# Refining an antibody Fv against Mini-ribonuclease 3

The target, Mini-ribonuclease 3 from a Clostridiales bacterium: MNKTISKAEARNYSALQLAFIGDAVYNLVMRLHSLQEGKGLRAMHMRTTGRVNAVAQSKALKTLEGLLDEEELDIVRRGRNAHPRHQAPRSATTAQYCASTGFEALIGYHYLTGQTDRLRELFTYLQTHTGE

The starting Fv: VH: QVQLVQSGAEVKKPGSSVKVSCRASGGTFNTPLVSWVRQAPGQGLEWMGGIFLLREVAHYAQKFQGRVTITADASTSTAYMELSSLRSEDTAVYYCARPPEVDGNLFFDLNIALAYWGQGTLVTVSS VL: AIRMTQSPSSVSASVGDRVTITCRASQSIGRYLAWYQQKPGKAPKLLIYSASSLQSGVPSRFSGSGSGTDFTLTISSLQPEDFATYYCQQDRILPFTFGPGTKVDIK

Predicted starting complex, target first:
């Protein structure tokens, strides 16, 4: 069964380790949403990829920016600053890539510490603010 | 089941303000969003705004922007809606409503359909 | 804001009839569409969420379908207690919006 860790234990992980977990969590959520929307596996794959890439995650973080408290902003900052060198993917600026790591670290932090009500609030906020 | 209990009917003069309360009985205020919906006599439902409870971030329909303030108090499990500069066309029944509670393990369930409704508060604006 | 429309605005039907109400959104809302029933003097009651999911305690004669911009509420066999006004609502993008309502009268 899923055992959560304390906030102190979570902060002992590197921001990249938090983002590693956050990447998996966010991918799962986006895949579950696309299953409800998509018809075929190709469409599901394309929709998921478009939502979890660094550009999309950077935009998601910007949408959340005003909603985050100081604790959350600290986790995001640690993720933005985690890369030892600037290694952005071709399709993203360095700032977008670093922001995506901050976004994933935030998700990983909340998941590992059992802050699932907060995750639901953040994902609800993102969904309702996509501007379509 | 959680029940939403609203404050009583009010009669107001044009230009004044009204503040309607909505208290969740029998538990915690465990929902990401509380909405306020009004209905003028013989008219349809109109979403006024809502509040994300954990950080108390409110959003409003454009029609009410600048006149409505939605707040919440977690310690009393109560949400509030204040409408200012009242006009006769603001005569309506005002409802609070919220999504169902969900298990924390279902954090990915984004169903925010309004499963619970208060009894409604009639606000009458007349000179 | 996303504009919601409903058709028809009203309908008169007999007990046992199949009644279909449509709802259209001005832009895609995926499956984020709810249906509510409201009887005079009462608060609305949630019937359908996420376009097609039946709310607990709602009779199985109610069903919802659609995605994107076009949605349908169906009552397979109208009962006397089903006379009411029915509203659709999108909950995809803030600010949320209701349709204008469809009044169902029993003959």
């Amino acid at each position: 069964m899923n055992k959560t860790i304390s906030k102190a234990e979570a902060r002992n992980y590197s921001a990249l380790q938090l983002a590693f977990i956050g990447d998996a969590v966010y991918n799962l959520v986006m895949r579950l949403h696309s299953l409800q929307e998509g018809k075929g596996l190709r469409a599901m794959h394309m929709r998921t990829t478009g939502r979890v890439n660094a550009v999309a995650q950077s935009k998601a973080l910007k949408t959340l920016e005003g909603l985050l408290d100081e604790e959350e902003l600290d986790i995001v900052r640690r993720g933005r600053n985690a890369h030892p060198r600037h290694q952005a993917p071709r399709s993203a600026t360095t700032a977008q890539y670093c922001a995506s790591t901050g976004f994933e670290a935030l998700i990983g932090y909340h998941y590992l510490t059992g802050q699932t009500d907060r995750l639901r609030e953040l994902f609800t906020y993102l969904q309702t603010h996509t501007g379509e | 089941q959680v029940q939403l209990v609203q404050s009583g009917a009010e009669v107001k003069k044009p230009g004044s303000s009204v503040k309607v309360s909505c208290r969740a009985s029998g538990g915690t205020f465990n929902t990401p969003l509380v909405s306020w919906v009004r209905q003028a006599p013989g008219q349809g439902l109109e979403w006024m705004g809502g509040i994300f409870l954990l950080r108390e971030v409110a959003h409003y329909a454009q029609k009410f922007q600048g006149r409505v303030t939605i707040t919440a108090d977690a310690s009393t499990s109560t949400a509030y809606m204040e409408l200012s500069s009242l006009r006769s066309e603001d005569t309506a029944v005002y409802y609070c409503a919220r999504p169902p509670e969900v298990d924390g393990n279902l954090f990915f369930d984004l169903n925010i359909a309004l499963a619970y409704w208060g009894q409604g508060t009639l606000v009458t604006v007349s000179s | 804001a996303i504009r919601m429309t409903q058709s028809p605005s009203s309908v008169s039907a007999s007990v046992g009839d199949r009644v279909t109400i449509t709802c259209r959104a001005s832009q895609s809302i995926g499956r984020y569409l709810a249906w509510y029933q409201q009887k005079p003097g009462k608060a609305p009651k949630l019937l359908i969420y996420s376009a097609s999911s039946l709310q607990s305690g709602v009779p199985s004669r109610f069903s919802g379908s659609g995605s994107g911009t076009d949605f349908t509420l169906t009552i397979s066999s109208l009962q006397p207690e089903d006379f009411a006004t029915y509203y659709c609502q999108q909950d995809r993008i803030l600010p949320f919006t209701f349709g204008p309502g469809t009044k169902v009268d029993i003959k």

The site was largely helical. Heavy-chain CDR-H3 lay across target Val29, Leu32 and Phe123, CDR-H2 met the charged surface around target Glu121, and the light chain reached target Gln127 and Thr128. Numbering runs sequentially along each chain.

All structures and binding effects here were computed, so experiments might show something different. Each step was compared with the reference, the best design up to that point.

## CDR-H3 and its neighbours

Step 1 made heavy-chain L53T/F108Y. Leu53 had grazed target Glu121, while Phe108 lay against target Val29 and Leu32, its backbone bonded to His33. Adding these swaps was predicted to tighten binding, and the variant became the reference. Tyr108 kept those contacts, and Thr53 gained a backbone hydrogen bond to target Glu121. That bond may have helped, though neither swap was tested alone.

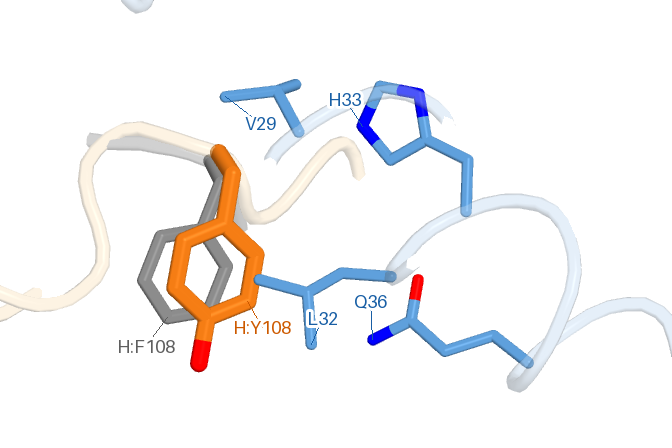
Heavy-chain F108Y beside target Val29, Leu32, His33 and Gln36, with the old side chain gray, the new orange and the target blue. Throughout, dashed lines are the polar contacts of just the one model drawn; only those that persist from model to model count as bonds in the text.

Step 2 tried heavy-chain E101R/L110V. Glu101 had brushed target Arg120, and Leu110 had nestled against target His33, Phe123 and Gln127. Bearing these swaps, the Fv was predicted to bind far less strongly. Arg101 found no steady partner, and Val110 met only target Thr124. Valine was probably too short to replace leucine, and the charge reversal near target Arg120 may also have hurt.

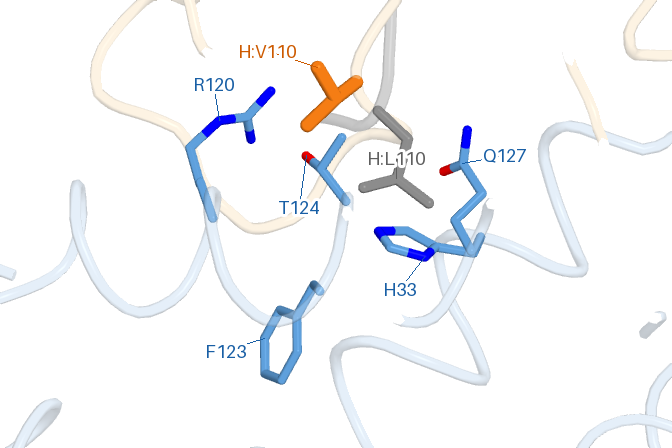
Heavy-chain L110V among target His33, Phe123, Thr124 and Gln127.

Step 3 combined heavy-chain R55Q/Y108A with light-chain D91G. Arg55 had hydrogen-bonded to the backbone of target Leu67 and Leu68, Tyr108 had covered target Val29 and Leu32, and Asp91 had skimmed target Thr128. After these swaps, predicted affinity was far lower. Gln55 lost arginine's bonds and its contact with target Asp69, while Ala108 left the hydrophobic patch. Removing a positive charge beside an acidic residue plausibly contributed.

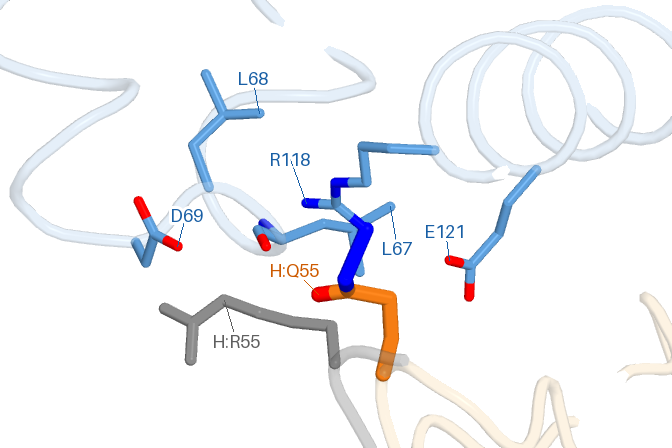
Heavy-chain R55Q near target Leu67, Leu68, Asp69, Arg118 and Glu121.

## Around target Thr124

Step 4 joined heavy-chain G104P/N105G/I112V to light-chain R92K. Gly104 and Asn105 had made only glancing contacts, Ile112 had rested on target Thr124, and Arg92 had bonded to the backbone of target Gln127. Adding these swaps was expected to make little difference, so the reference stayed. Pro104 settled on target Thr116 and Lys92 reached target Gly131, while Val112 drew back from target Thr124. Small gains and losses may have cancelled.

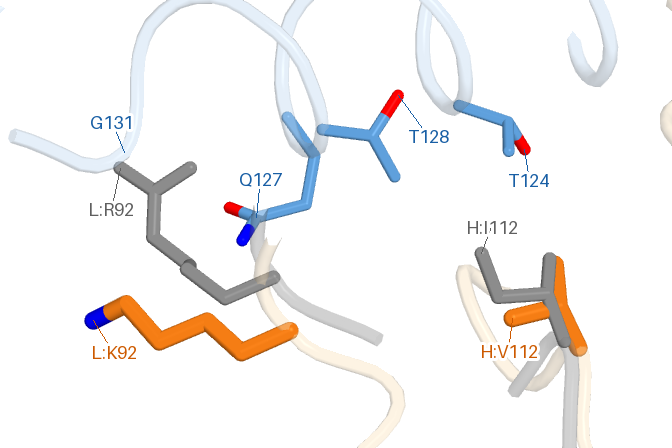
Light-chain R92K and heavy-chain I112V with target Thr124, Gln127, Thr128 and Gly131.

Step 5 made heavy-chain T31V/I112V, where Thr31 had grazed target Glu121 and Ile112 had met target Thr124. With this pair, the Fv bound about as strongly in the model, and neither swap was kept. Both valines made only faint contacts, suggesting that close packing at position 112 mattered little.

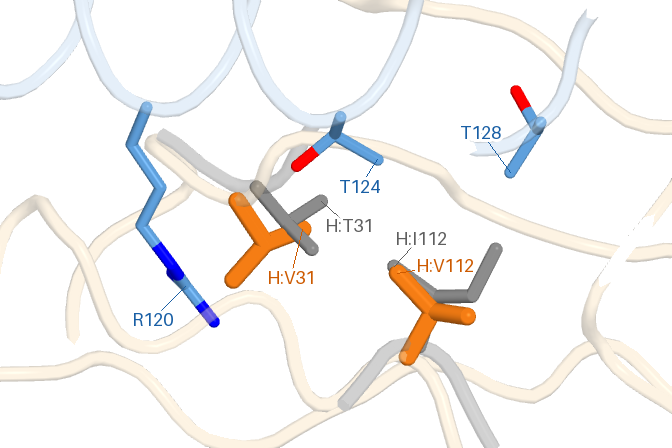
Heavy-chain T31V/I112V with target Arg120, Thr124 and Thr128.

## The CDR-H3 loop and the hydrophobic patch

Step 6 introduced heavy-chain Y108F/D109N/L114F and light-chain D91T. Tyr108 and Asp109 had made backbone hydrogen bonds to target His33 and Arg120, respectively, whereas Leu114 and Asp91 had little or no contact. After these swaps, computed affinity was lower. Both bonds disappeared, Phe108 bonded to target Gln36 instead, and heavy-chain Leu110 lost target Phe123. The loop had apparently shifted.

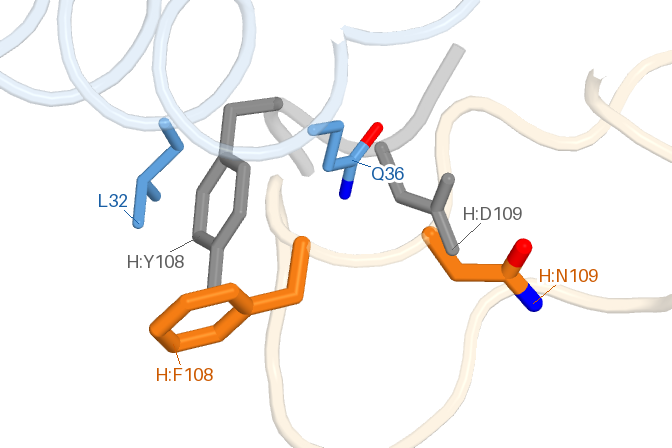
Heavy-chain Y108F/D109N near target Leu32 and Gln36, with the old binder laid onto the new pose.

Step 7 tried heavy-chain F107E/Y108R. Phe107 had sat among target Val25, Val29, Tyr111, Thr116, Leu119 and Phe123, with Tyr108 alongside on target Val29 and Leu32. Adding the pair was predicted to weaken binding greatly. Glu107 touched only target Leu32, and Arg108 had no stable contact. Burying charges against a nonpolar surface is costly, which probably displaced the loop.

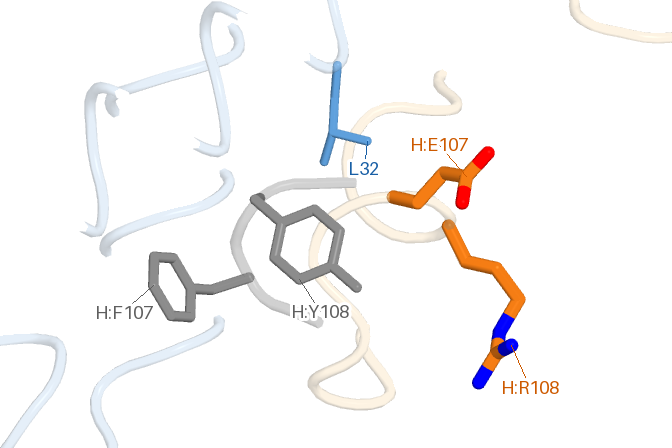
Heavy-chain F107E/Y108R near target Leu32, with the old binder overlaid on the new pose.

Step 8 combined heavy-chain L54A/F107I with light-chain L94V. Leu54 had touched target Asp117, Arg118 and Glu121, Phe107 had occupied the hydrophobic patch, and Leu94 had held target Thr128. Bearing these swaps, the Fv was predicted to bind far less strongly. Ile107 missed target Val25 and Tyr111, Ala54 retained only target Glu121, and Val94 kept its backbone bond. The smaller side chains likely left the interface underfilled.

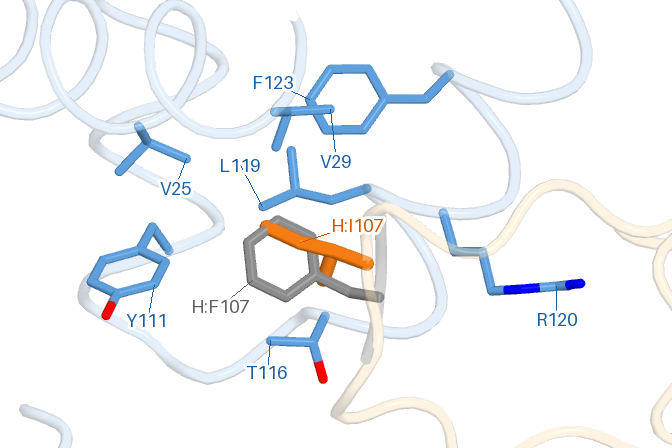
Heavy-chain F107I among target Val25, Val29, Tyr111, Thr116, Leu119 and Phe123.

Step 9 made heavy-chain T31V/P100R/G104P/L106Q. Pro100 had a backbone bond to target Arg120, Thr31 and Gly104 had brushed target Glu121 and Thr116, and Leu106 had no steady partner. After these swaps, predicted affinity was higher, and all four entered the reference. The contacts were essentially unchanged and did not explain the gain.

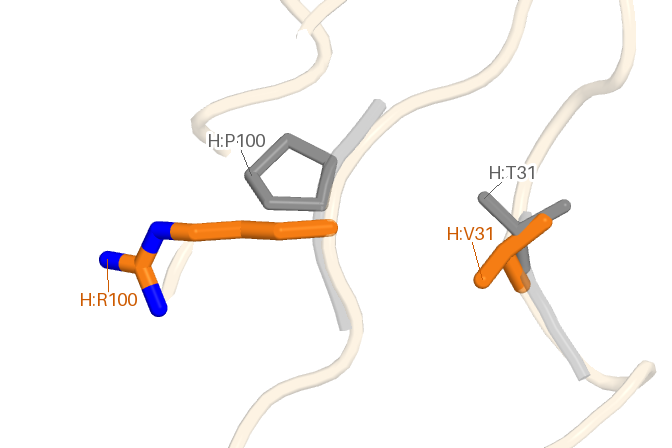
Heavy-chain T31V/P100R, with no target residue close enough to draw.

## Heavy-chain position 108 and the light-chain edge

Step 10 paired heavy-chain Y108F/I112V with light-chain R92K. Tyr108 had contacted target Val29, Leu32 and His33, Ile112 had met target Thr124, and Arg92 had bonded to target Gln127 and Thr130. Adding these swaps was expected to weaken binding. Phe108 retained only target Leu32, Val112 barely reached the target, and Lys92 lost both bonds. Several modest losses may have accumulated.

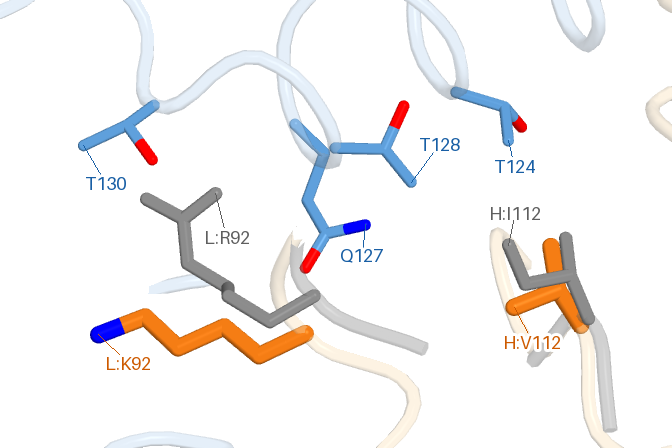
Light-chain R92K and heavy-chain I112V beside target Thr124, Gln127, Thr128 and Thr130.

Step 11 tried heavy-chain E56G/Y108G with light-chain R92K. Glu56 had no lasting contact, and Tyr108 and Arg92 began as in step 10. Carrying these swaps, the Fv bound with roughly unchanged predicted strength, and the reference stood. Gly108 and Lys92 made backbone bonds to target His33 and Gln127, respectively. The ring at position 108 thus seemed dispensable in this combination.

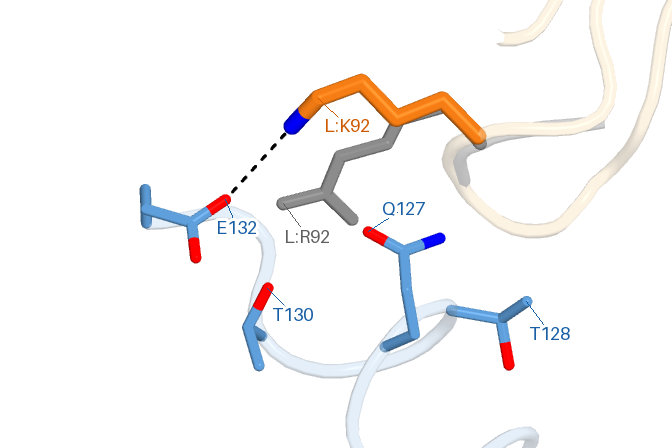
Light-chain R92K near target Gln127, Thr128, Thr130 and Glu132.

Step 12 made heavy-chain V102P/P104T/Y108F and light-chain R92K. Val102 had leaned on target Arg120, Pro104 had grazed target Thr116, and the other two began as before. After these swaps, modelled affinity was lower. Pro102 and Phe108 preserved their contacts, but Thr104 had none, Lys92 lost target Thr130, and heavy-chain Phe107 lost target Val29. Moving a proline may have reshaped the loop.

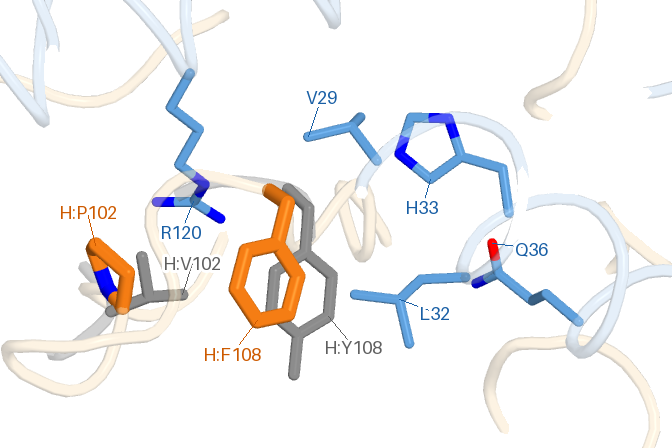
Heavy-chain V102P/Y108F with target Val29, Leu32, His33 and Arg120.

## CDR-H2 and the surrounding loops

Step 13 introduced heavy-chain F52L/L54Y. Phe52 had spanned target Glu121, Thr124 and Tyr125, and Leu54 had covered target Asp117, Arg118 and Glu121. Adding the pair was predicted to weaken binding. Leu52 made no steady contact, and Tyr54 held only target Glu121, suggesting a poorer fit to this helix.

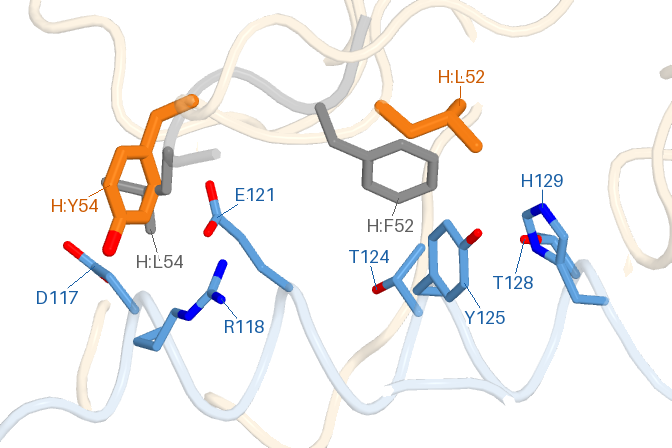
Heavy-chain F52L/L54Y against target Asp117, Arg118, Glu121, Thr124 and Tyr125.

Step 14 combined heavy-chain V34L/D103P with light-chain Y32S. Of the old residues, only Tyr32 had steadily touched the target, at Gln127. Bearing these swaps, the Fv was predicted to bind more strongly and became the reference. Ser32 scarcely reached the target, and Leu34 and Pro103 stayed clear. Elsewhere, heavy-chain Arg55 formed salt bridges with target Asp69 and Glu72. These had also appeared in steps 12 and 13, so they could not alone explain the gain, which may have involved loop shape.

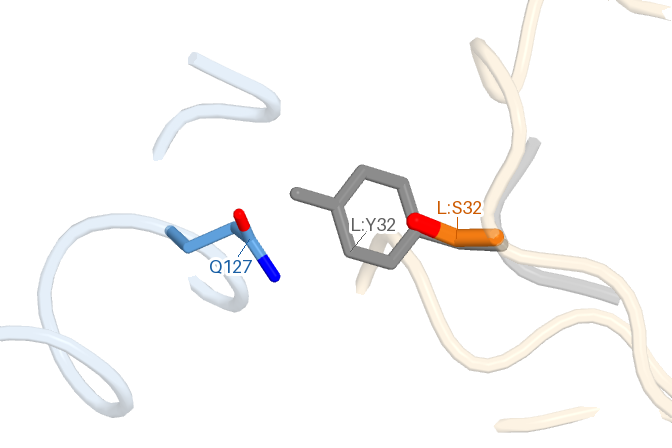
Light-chain Y32S beside target Gln127.

Step 15 tried heavy-chain R55L/F107I with light-chain F96I. Arg55 had made those salt bridges, Phe107 had filled the hydrophobic patch, and Phe96 had rested on target Thr128. After these swaps, predicted affinity was far lower. The complex could not be modelled reliably, so its contacts were unknown. Losing a charge and two rings together was a plausible cause.

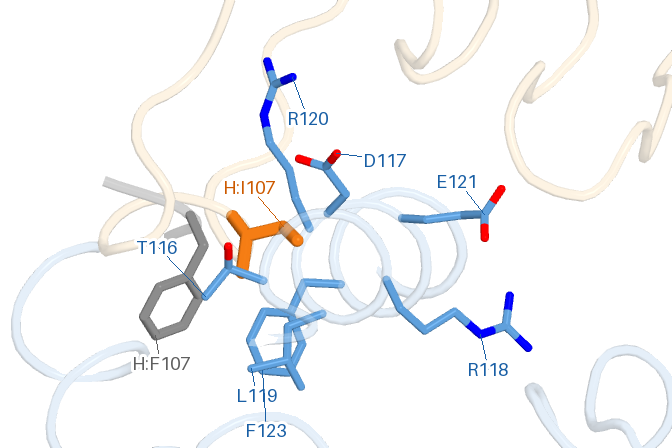
Heavy-chain F107I near target Thr116, Leu119 and Phe123, with the variant laid onto the earlier design's pose.

Step 16 made heavy-chain R55I/Y108I/L110R. Arg55 had paired with target Asp69 and Glu72, Tyr108 had covered target Val29 and Leu32, and Leu110 had touched target His33, Phe123, Thr124 and Gln127. Adding these swaps was expected to make binding much weaker. Ile108 kept its packing but lost the backbone bond to target His33. Ile55 could not form salt bridges and Arg110 retained only target Gln127, which were probably the costlier changes.

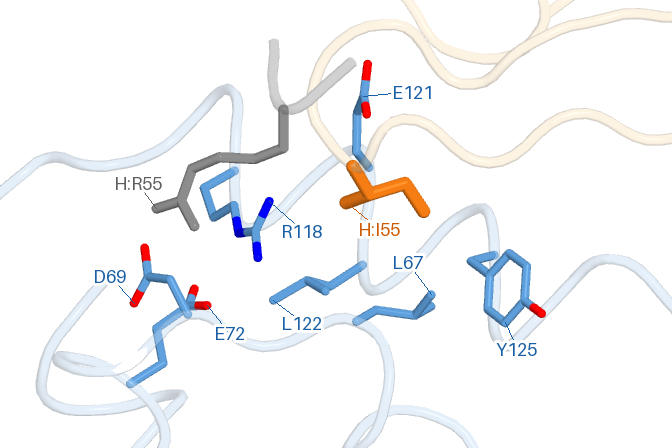
Heavy-chain R55I near target Asp69, Glu72, Glu121 and Tyr125.

## The whole interface

The best design came from step 14 and was predicted to bind far more strongly than the start. It carried heavy-chain T31V/V34L/L53T/P100R/D103P/G104P/L106Q/F108Y and light-chain Y32S.

Its sequence: VH: QVQLVQSGAEVKKPGSSVKVSCRASGGTFNVPLLSWVRQAPGQGLEWMGGIFTLREVAHYAQKFQGRVTITADASTSTAYMELSSLRSEDTAVYYCARPREVPPNQFYDLNIALAYWGQGTLVTVSS VL: AIRMTQSPSSVSASVGDRVTITCRASQSIGRSLAWYQQKPGKAPKLLIYSASSLQSGVPSRFSGSGSGTDFTLTISSLQPEDFATYYCQQDRILPFTFGPGTKVDIK

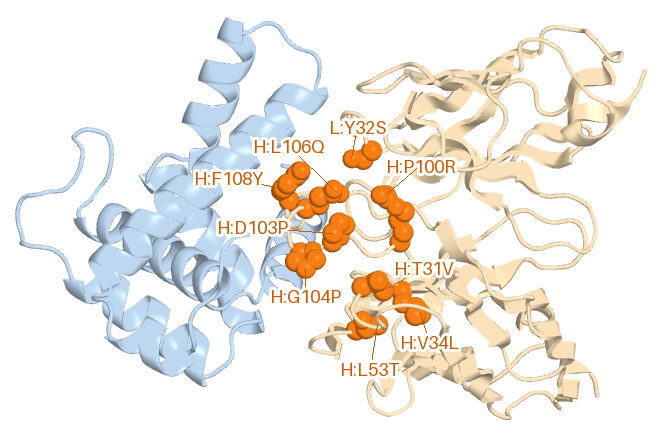
The final complex, with the target pale blue, the binder pale orange and side chains changed from the start as orange spheres.

The predictions favored an aromatic ring at heavy-chain 107 and leucine at heavy-chain 110, both against the nonpolar surface around target Phe123. In CDR-H2, they favored Phe52 and Leu54 along the helix bearing target Glu121, with a positive Arg55 facing target Asp69 and Glu72. Light-chain Leu94 and Phe96 completed the interface at target Thr128.

Heavy-chain 108 and 112 and light-chain 92 tolerated change in some combinations, although every variant restoring Phe108 fared worse. Because swaps always came in groups, these preferences remained inferences. Overall, the predictions favored varying residues with little direct contact, while avoiding smaller or charged side chains at heavy-chain 107 and 110 and loss of the charge at heavy-chain 55.